# Designing a minibinder against a glycine N-acyltransferase-like protein

The target is a glycine N-acyltransferase-like protein from Boreoeutheria.

Target sequence: MKDDLDHYTNTYHVYSEDLKNCQEFLDLPEVINWKQHLQIQSTQSSLNEVIQNLAATKSFKVKRSKNILYMASETIKELTPSLLDVKNLPVGDGKPKAIDPEMFKLSSADPSHAAVVNRFWLFGGNERSLRFIERCIRSFPNFCLLGPEGTPVSWSLMDQTGEMRMAGTLPEYRAQGLVTHAIYQQAQCLLKRGFPVYSHVDPKNQVMQKMSQSLNHVPMPSDWNQWNCEPL

Starting binder: PLFVLTPGGFKVIFKDGDDVYVFDFDDDGPDEDDEEEEELEKVLYRFLKTKKLTPAERKKLKAMLFMLEEKRRKKS

Computed backbone of the complex, before any changes:
């Protein structure tokens, strides 16, 4: 096994219907590395008590973040069709506004593009985040728009959990719908391949919420949770 | 059982009586040779024989397997 663990990659997505034993399982060193900063993610808010208790026994402080989980309408139809309320069905065609094909070209990201993603990612800007972004670009489906000089001006990536994330646009290209187009193309590629399409959005980020809705992505009733755990 | 996506793959943890079992579905495995890919199928088969999964648990396992297979495909 390669030793690529750092606090960006020391991130775990967890799911368990066995809440009685879940704390015992998460305590195992072969399951979670409790010797450094870590992040636990889940769509199950019910895991909060287990994680808080476990972190306390290990002398970790915990900061919980709750974001809105969005799923493409097509994904919901396949997985949980009863959640498509007729009153809340998207009313648009779910397509982004057209972009100028003379200025922008759709492409996959290249690992060399990790630097620009890293510069503009809120949680990036260091060598560890750069390596994490490079791994995600090499490993998972992604899309970017290349500008007139052939370098990326807008992008959307994916991490090991299968969610779309780390989307961004160069400041001078913002407010033109470019990131919406990159996300749309990524989502269409995933849907054609039979992958579920989902992401999380900060409840204070109204722009990204409206963008998700414009693509016919629907907010789910369950939260997206992240527990940031740091040694005291 | 507990399902965990880890940096290198995913794990499934469950308890049978007093014993805890950890099934590891690593994208690299103990060794990166071709036998590791065949070992994943055997590990999955043994897990499914030893544990009955709910529909939601089967969906989670399937999604995790898709992500592992995608990572292996792009490593080519």
């Amino acid at each position: 096994m390669k030793d690529d663990l750092d606090h960006y990659t020391n991130t775990y997505h967890v799911y368990s219907e066995d809440l009685k034993n879940c704390q015992e399982f998460l305590d195992l060193p072969e399951v979670i590395n409790w010797k450094q900063h870590l992040q636990i993610q889940s769509t199950q808010s019910s895991l909060n008590e287990v994680i808080q208790n476990l972190a306390a026994t290990k002398s970790f402080k915990v900061k919980r973040s709750k974001n809105i989980l969005y799923m493409a309408s097509e994904t919901i139809k396949e997985l949980t069709p009863s959640l498509l309320d007729v009153k809340n069905l998207p009313v648009g065609d779910g397509k982004p506004k057209a972009i100028d094909p003379e200025m922008f070209k759709l492409s996959s990201a290249d690992p060399s593009h990790a630097a620009v993603v890293n510069r503009f990612w809120l949680f990036g800007g260091n060598e560890r985040s750069l390596r994490f972004i490079e791994r995600c670009i090499r490993s998972f489906p992604n899309f970017c728009l290349l500008g007139p000089e052939g370098t990326p001006v807008s992008w959307s990536l994916m991490d090991q959990t299968g969610e779309m994330r780390m989307a961004g646009t160069l400041p001078e290209y913002r407010a033109q719908g470019l990131v919406t187009h990159a996300i749309y193309q990524q989502a269409q590629c995933l849907l054609k391949r039979g992958f579920p399409v989902y992401s999380h959005v900060d409840p204070k980020n109204q722009v990204m919420q409206k963008m998700s809705q414009s693509l016919n992505h629907v907010p789910m009733p369950s939260d997206w949770n992240q527990w940031n755990c740091e040694p005291l | 059982p507990l399902f965990v996506l880890t940096p290198g793959g995913f794990k499934v943890i469950f308890k049978d009586g007093d014993d805890v079992y950890v099934f590891d579905f690593d994208d690299d495995g103990p060794d990166e040779d071709d036998e590791e890919e065949e070992e994943l199928e055997k590990v999955l088969y043994r897990f499914l024989k030893t544990k009955k999964l709910t529909p939601a648990e089967r969906k989670k396992l399937k999604a995790m397997l898709f992500m592992l297979e995608e990572k292996r495909r792009k490593k080519s």

Every structure and outcome here is a computer prediction of binding, not a measurement.

## 1. What does Leu5Val do to the binder's first strand?

Leu5 hydrogen bonds to target His13, backbone to backbone, and rests against target His13 and Thr161. The mutant ranks higher and becomes the running best. Val5 keeps the backbone bond and now packs against target Gln160 and Thr161. Valine's branched side chain favors strands, which may steady the pairing.

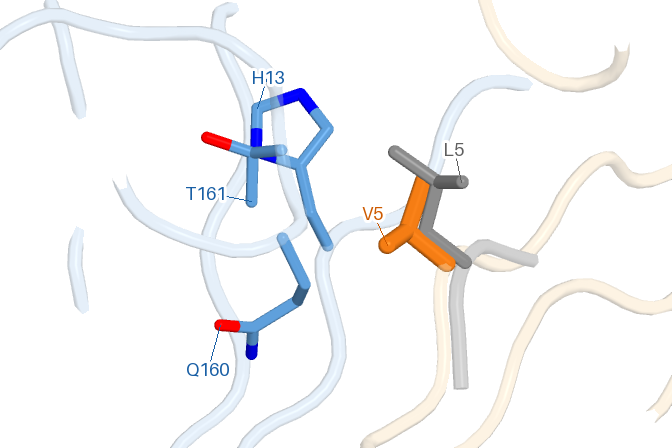
Leu5Val beside target His13, Gln160 and Thr161, with the old side chain gray, the new one orange and target residues blue. The close-ups each come from a single predicted structure, whose polar contacts are dashed; the discussion ignores those that don't recur across predictions.

## 2. How does Phe66Arg fare in the second helix?

Binder Phe66 lies against target Phe195. With arginine there, the ranking is about the same, and the running best stays. Arg66 still touches Phe195 and adds a hydrogen bond to the target's Arg193 backbone, so an aromatic ring seems dispensable.

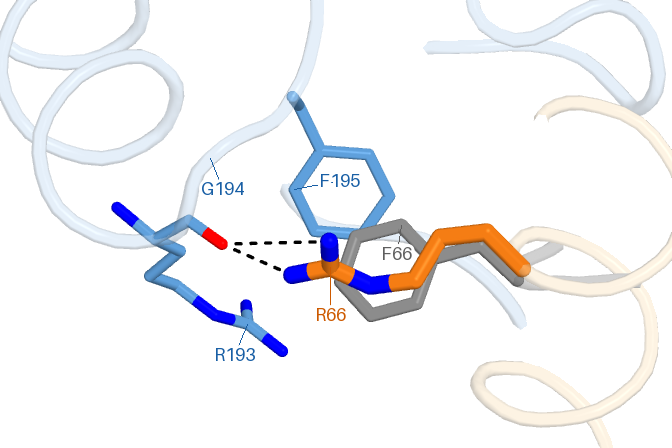
Phe66Arg with target Arg193, Gly194 and Phe195.

## 3. What happens with Lys11Ser and Lys15Gln?

On the binder's second strand, Lys11 bonds to the backbone of target Glu30, while Lys15 forms a salt bridge with target Glu24 and leans on Phe25. The pair brings a large predicted loss, and the model cannot place the binder reliably. Removing two positive charges beside acidic residues may be the cause, though the mutations cannot be judged separately.

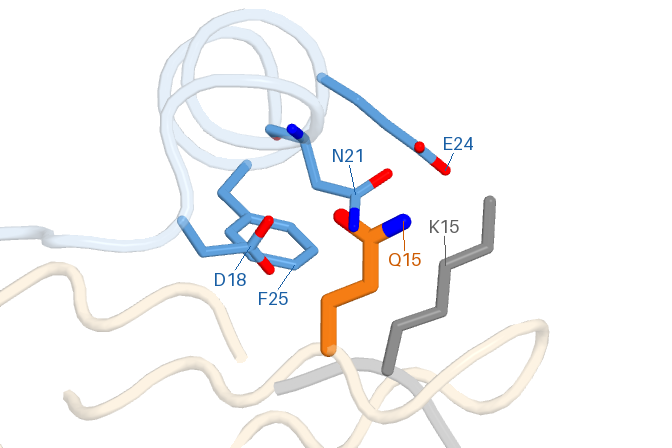
Lys15Gln overlaid on the earlier pose, near target Glu24 and Phe25.

## 4. What about Phe3Ile together with Phe66Arg?

Binder Phe3 meets target Tyr15 through both backbone bonding and packing, and Phe66 touches target Phe195. This variant comes out far behind in the prediction. Ile3 retains only the backbone bond, and Arg66 finds no lasting partner. Since Phe66Arg alone was neutral, losing the ring against Tyr15 is the likelier cause.

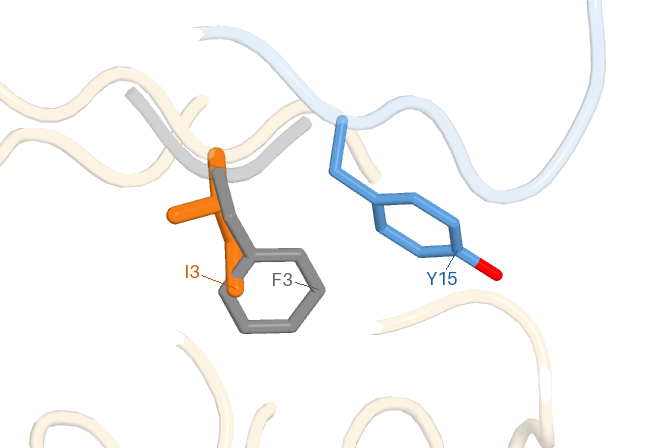
Phe3Ile next to target Tyr15.

## 5. How do Lys11Leu and Ala56Phe affect the fit?

Binder Lys11 bonds to the target's Glu30 backbone, and Ala56, in the second helix, only grazes target Tyr15 and Glu17. The double mutant ranks much lower. Leu11 trades the bond for contact with target Val31, Phe56 reaches target Met71 and Leu79, and the binder shifts. Either the lost bond or the added bulk could be responsible.

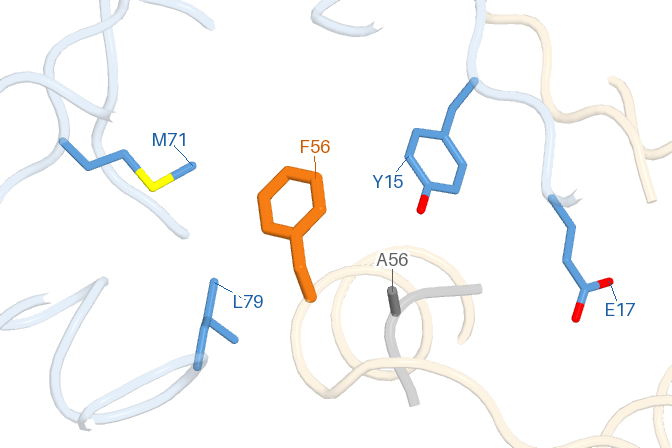
Ala56Phe among target Tyr15, Glu17, Met71 and Leu79.

## 6. What follows from Leu2Tyr and Phe3Ser?

In the binder's first strand, Leu2 nestles against target Ser16, Phe25 and Leu26, while Phe3 pairs with and covers target Tyr15. The predicted loss is large, and no dependable binding arrangement emerges. Altering both hydrophobic side chains plausibly unsettles this end of the strand.

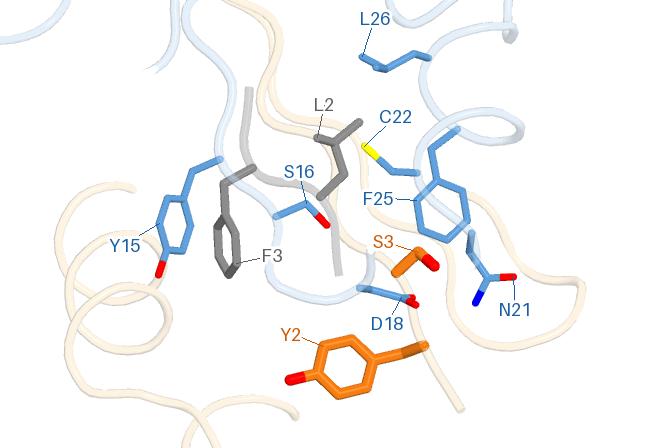
Leu2Tyr and Phe3Ser overlaid on the earlier pose, near target Tyr15, Ser16, Phe25 and Leu26.

## 7. Where do Leu2Val and Lys59Ile lead?

Binder Leu2 contacts target Ser16, Phe25 and Leu26; Lys59, in the second helix, touches target Leu79. Together the mutations rank far lower. The binder moves, with Val2 meeting target Cys22 instead of Leu26, and Ile59 reaching target Met71, Pro196 and Tyr198. Valine may be too short for the first patch, but its effect is not isolated.

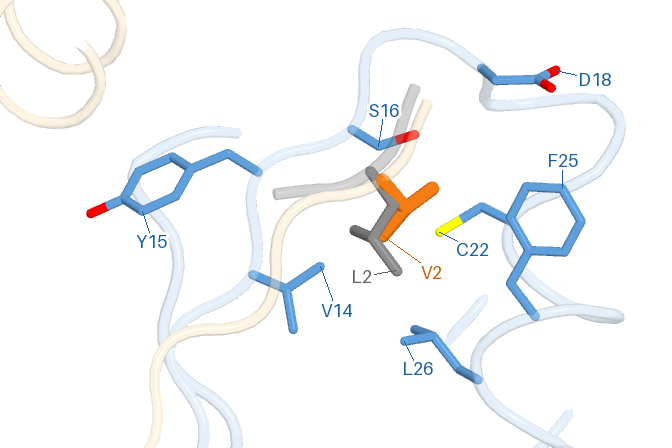
Leu2Val with target Ser16, Cys22, Phe25 and Leu26.

## 8. And Leu2Asn with Lys60Phe?

Binder Leu2 sits on the target patch around Phe25, and Lys60, in the second helix, lies against target Tyr15. The prediction puts this pair far behind. In a shifted pose, Asn2 hydrogen bonds to target Ser16 but leaves Leu26, while Phe60 packs on target His13 and Tyr15. A polar group in a greasy patch and a ring replacing lysine are both possible culprits.

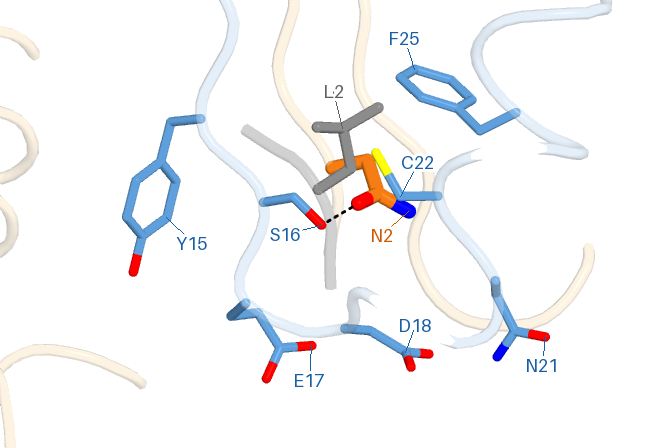
Leu2Asn near target Ser16, Cys22 and Phe25.

## 9. What do Pro7Gln and Glu70Asp change?

Binder Pro7, in a loop, touches target Thr9. Glu70, in the second helix, forms a salt bridge with target Arg193 and packs against Pro141 and Phe195. The result is a large predicted loss. Gln7 gains hydrogen bonds to target Tyr8 and Thr11, while Asp70 keeps only the salt bridge. The binder shifts and its Lys11 releases target Glu30, so the new bonds may come at the expense of the overall fit.

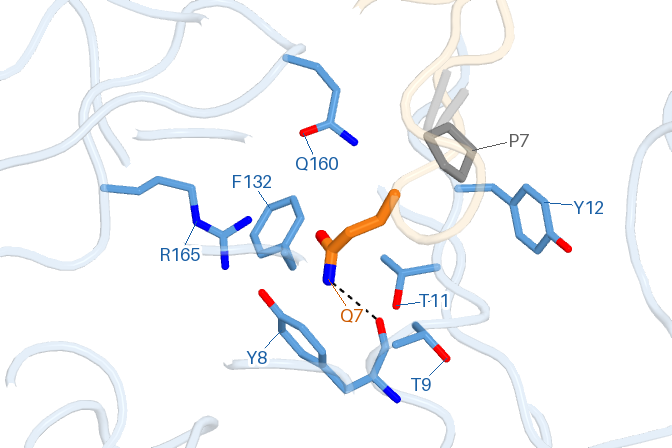
Pro7Gln with target Tyr8, Thr9, Thr11 and Phe132.

## 10. How does the second helix take Phe66Ser and Lys74Arg?

Binder Phe66 rests on target Phe195, and Lys74 lies along target Arg138, Ser139 and Phe140, bonding to the Ile137 and Phe140 backbone. The ranking hardly moves, and neither mutation is kept. Ser66 just brushes Phe195, and Arg74 preserves the packing without the bonds, suggesting that the lost contacts matter little.

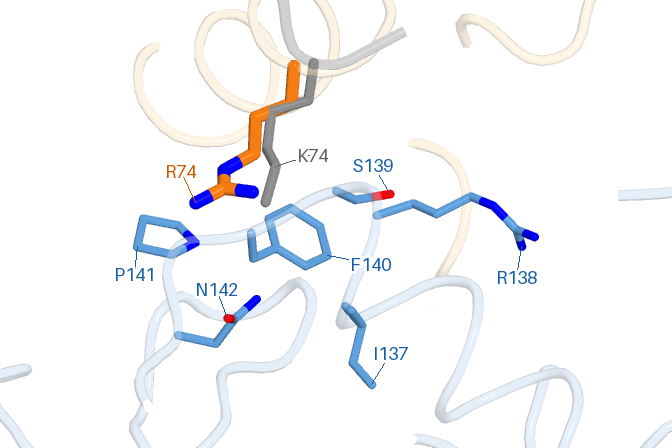
Lys74Arg alongside target residues Ile137 to Phe140.

## 11. What does Lys59Val do alone?

Binder Lys59 touches target Leu79. Valine here ranks lower, so the running best still carries only Leu5Val. Val59 packs against target Met71, Leu79, Pro196 and Tyr198, while binder Thr54 loses its bond to target Glu17. The hydrophobic match looks sensible, and the contacts do not clearly explain the loss.

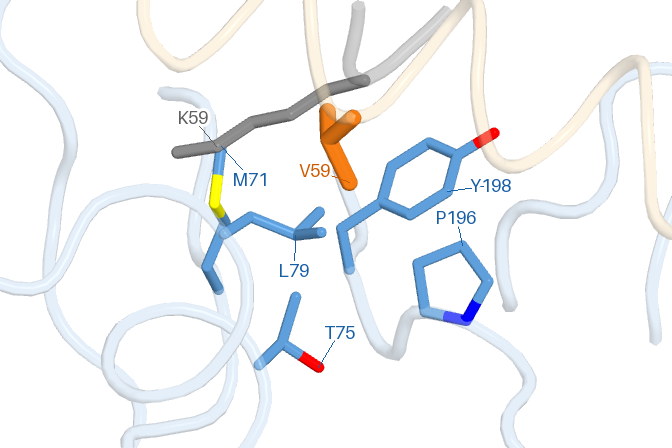
Lys59Val among target Met71, Leu79, Pro196 and Tyr198.

## 12. What if Lys59Val comes with Lys60Gln?

In the running best, these lysines touch target Leu79 and Tyr15, respectively. The pair delivers a predicted gain, and both mutations join Leu5Val in the new running best. Val59 packs as in step 11, while Gln60 hydrogen bonds to target His13 and Thr43 and to the backbone of Val14 and Thr43.

Because Lys59Val alone ranked lower, glutamine makes the difference in this pairing. Its amide can both donate and accept hydrogen bonds, which probably suits this polar site. Lys60Gln is not tested without valine.

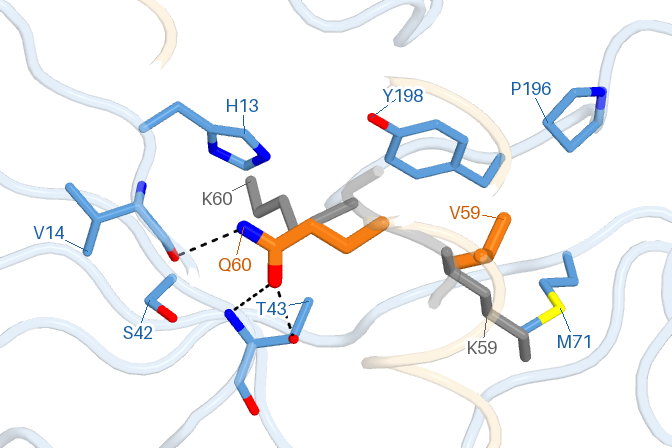
Lys60Gln and Lys59Val with target His13, Val14, Thr43, Met71 and Tyr198.

## 13. How do Lys11Asn and Val59Ala compare?

Binder Lys11 bonds to the target's Glu30 backbone, and Val59 sits among target Met71, Leu79, Pro196 and Tyr198. The variant falls far behind in the prediction. Asn11 loses that bond and only skims target Met1, while Ala59 no longer reaches Met71 or Leu79. Both shorter side chains give up contacts, so either could explain the drop.

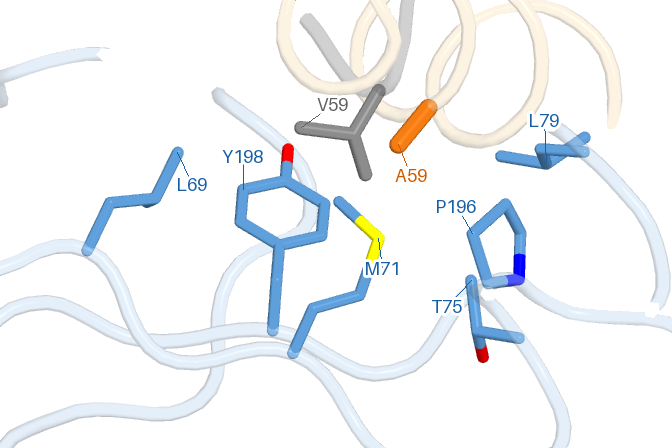
Val59Ala near target Met71, Leu79, Pro196 and Tyr198.

## 14. What is the effect of Gln60Tyr?

Binder Gln60 makes hydrogen bonds with target His13, Val14 and Thr43. Replacing it causes a large predicted loss. Tyr60 lies against target His13 and Tyr15 but makes none of those bonds. This single mutation supports the idea that the site prefers an amide to an aromatic ring.

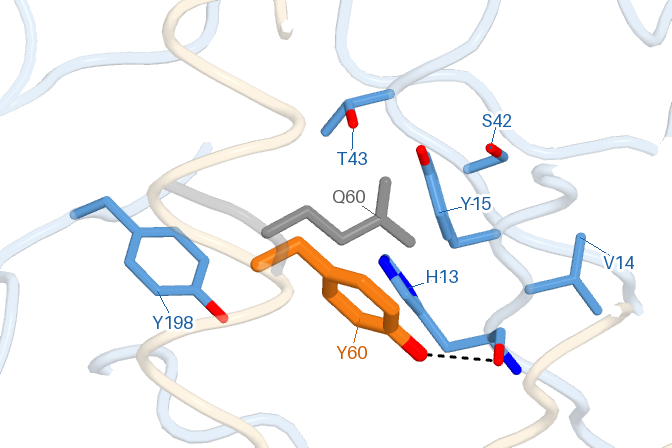
Gln60Tyr with target His13, Val14, Tyr15 and Thr43.

## 15. How does the loop respond to Pro7Glu?

Binder Pro7 now touches target Thr9 and Gln160. Glutamate comes out roughly level in the prediction and is not carried forward. Glu7 contacts target Phe132 instead, suggesting that the loop can exchange partners and does not require proline.

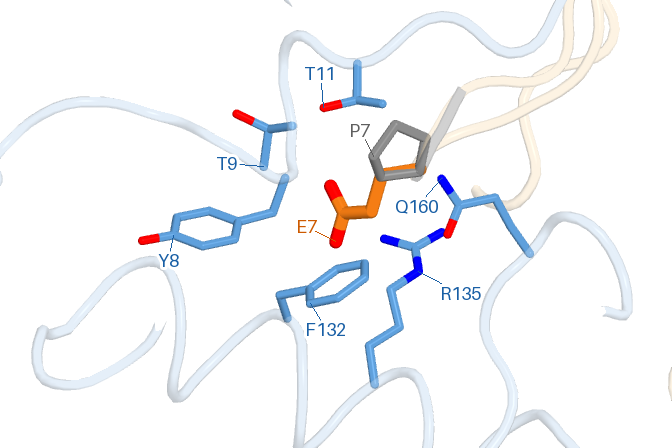
Pro7Glu near target Thr9, Phe132 and Gln160.

## 16. What comes of Leu2Tyr with Phe47Met?

Binder Leu2 packs against target Ser16, Phe25 and Leu26, and Phe47, in the first helix, touches target Glu17. This combination ranks much lower. Tyr2 swaps Leu26 for target Asn21, Met47 moves to target Tyr15, and binder Lys11 and Lys15 lose their bonds to target Glu30 and Glu24. Tyrosine's bulk may disturb the neighboring strand, although Phe47Met could also contribute.

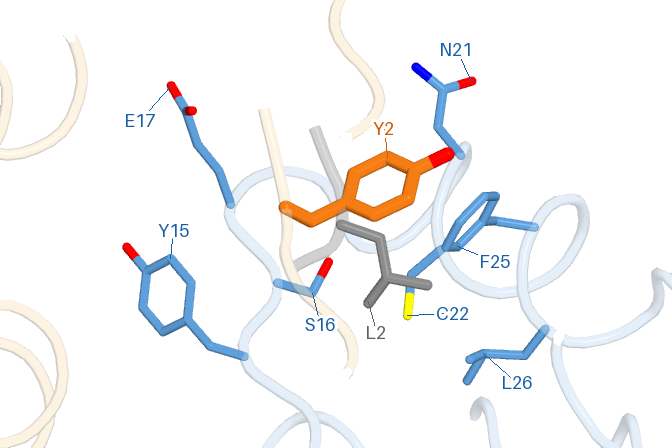
Leu2Tyr with target Ser16, Asn21, Phe25 and Leu26.

## What does this target want from a binder?

The best design overall is the one from step 12, carrying Leu5Val, Lys59Val and Lys60Gln. It ranks higher than the start, and its interface is confidently predicted.

Final binder: PLFVVTPGGFKVIFKDGDDVYVFDFDDDGPDEDDEEEEELEKVLYRFLKTKKLTPAERVQLKAMLFMLEEKRRKKS

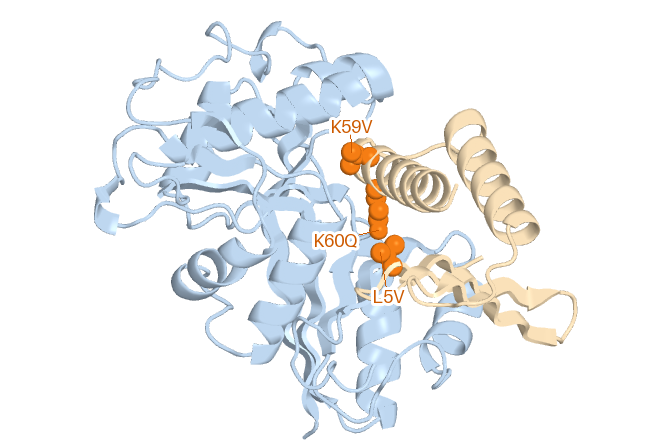
The final complex, with the target pale blue, the binder pale orange and the mutated side chains as orange spheres.

The predictions favor a binder strand paired with target residues His13 to Glu17, with valine at position 5, an aromatic ring at 3 against target Tyr15, and leucine at 2 against target Phe25 and Leu26. They also favor keeping binder Lys11 and Lys15 beside target Glu30 and Glu24. The evidence for positions 2, 11 and 15 comes only from double mutants.

In the second helix, the clearest preference is for glutamine at 60, bonding to target His13, Val14 and Thr43. Valine at 59 fits the target's hydrophobic patch around Met71, but comes out ahead only alongside that glutamine. Binder positions 7, 66 and 74 appear more forgiving.

The modelled results argue against a ring at 60, removing the ring at 3, and replacing Leu2 or the two strand lysines. They also caution against chasing extra contacts, since several variants that gain them while shifting the binder rank far lower.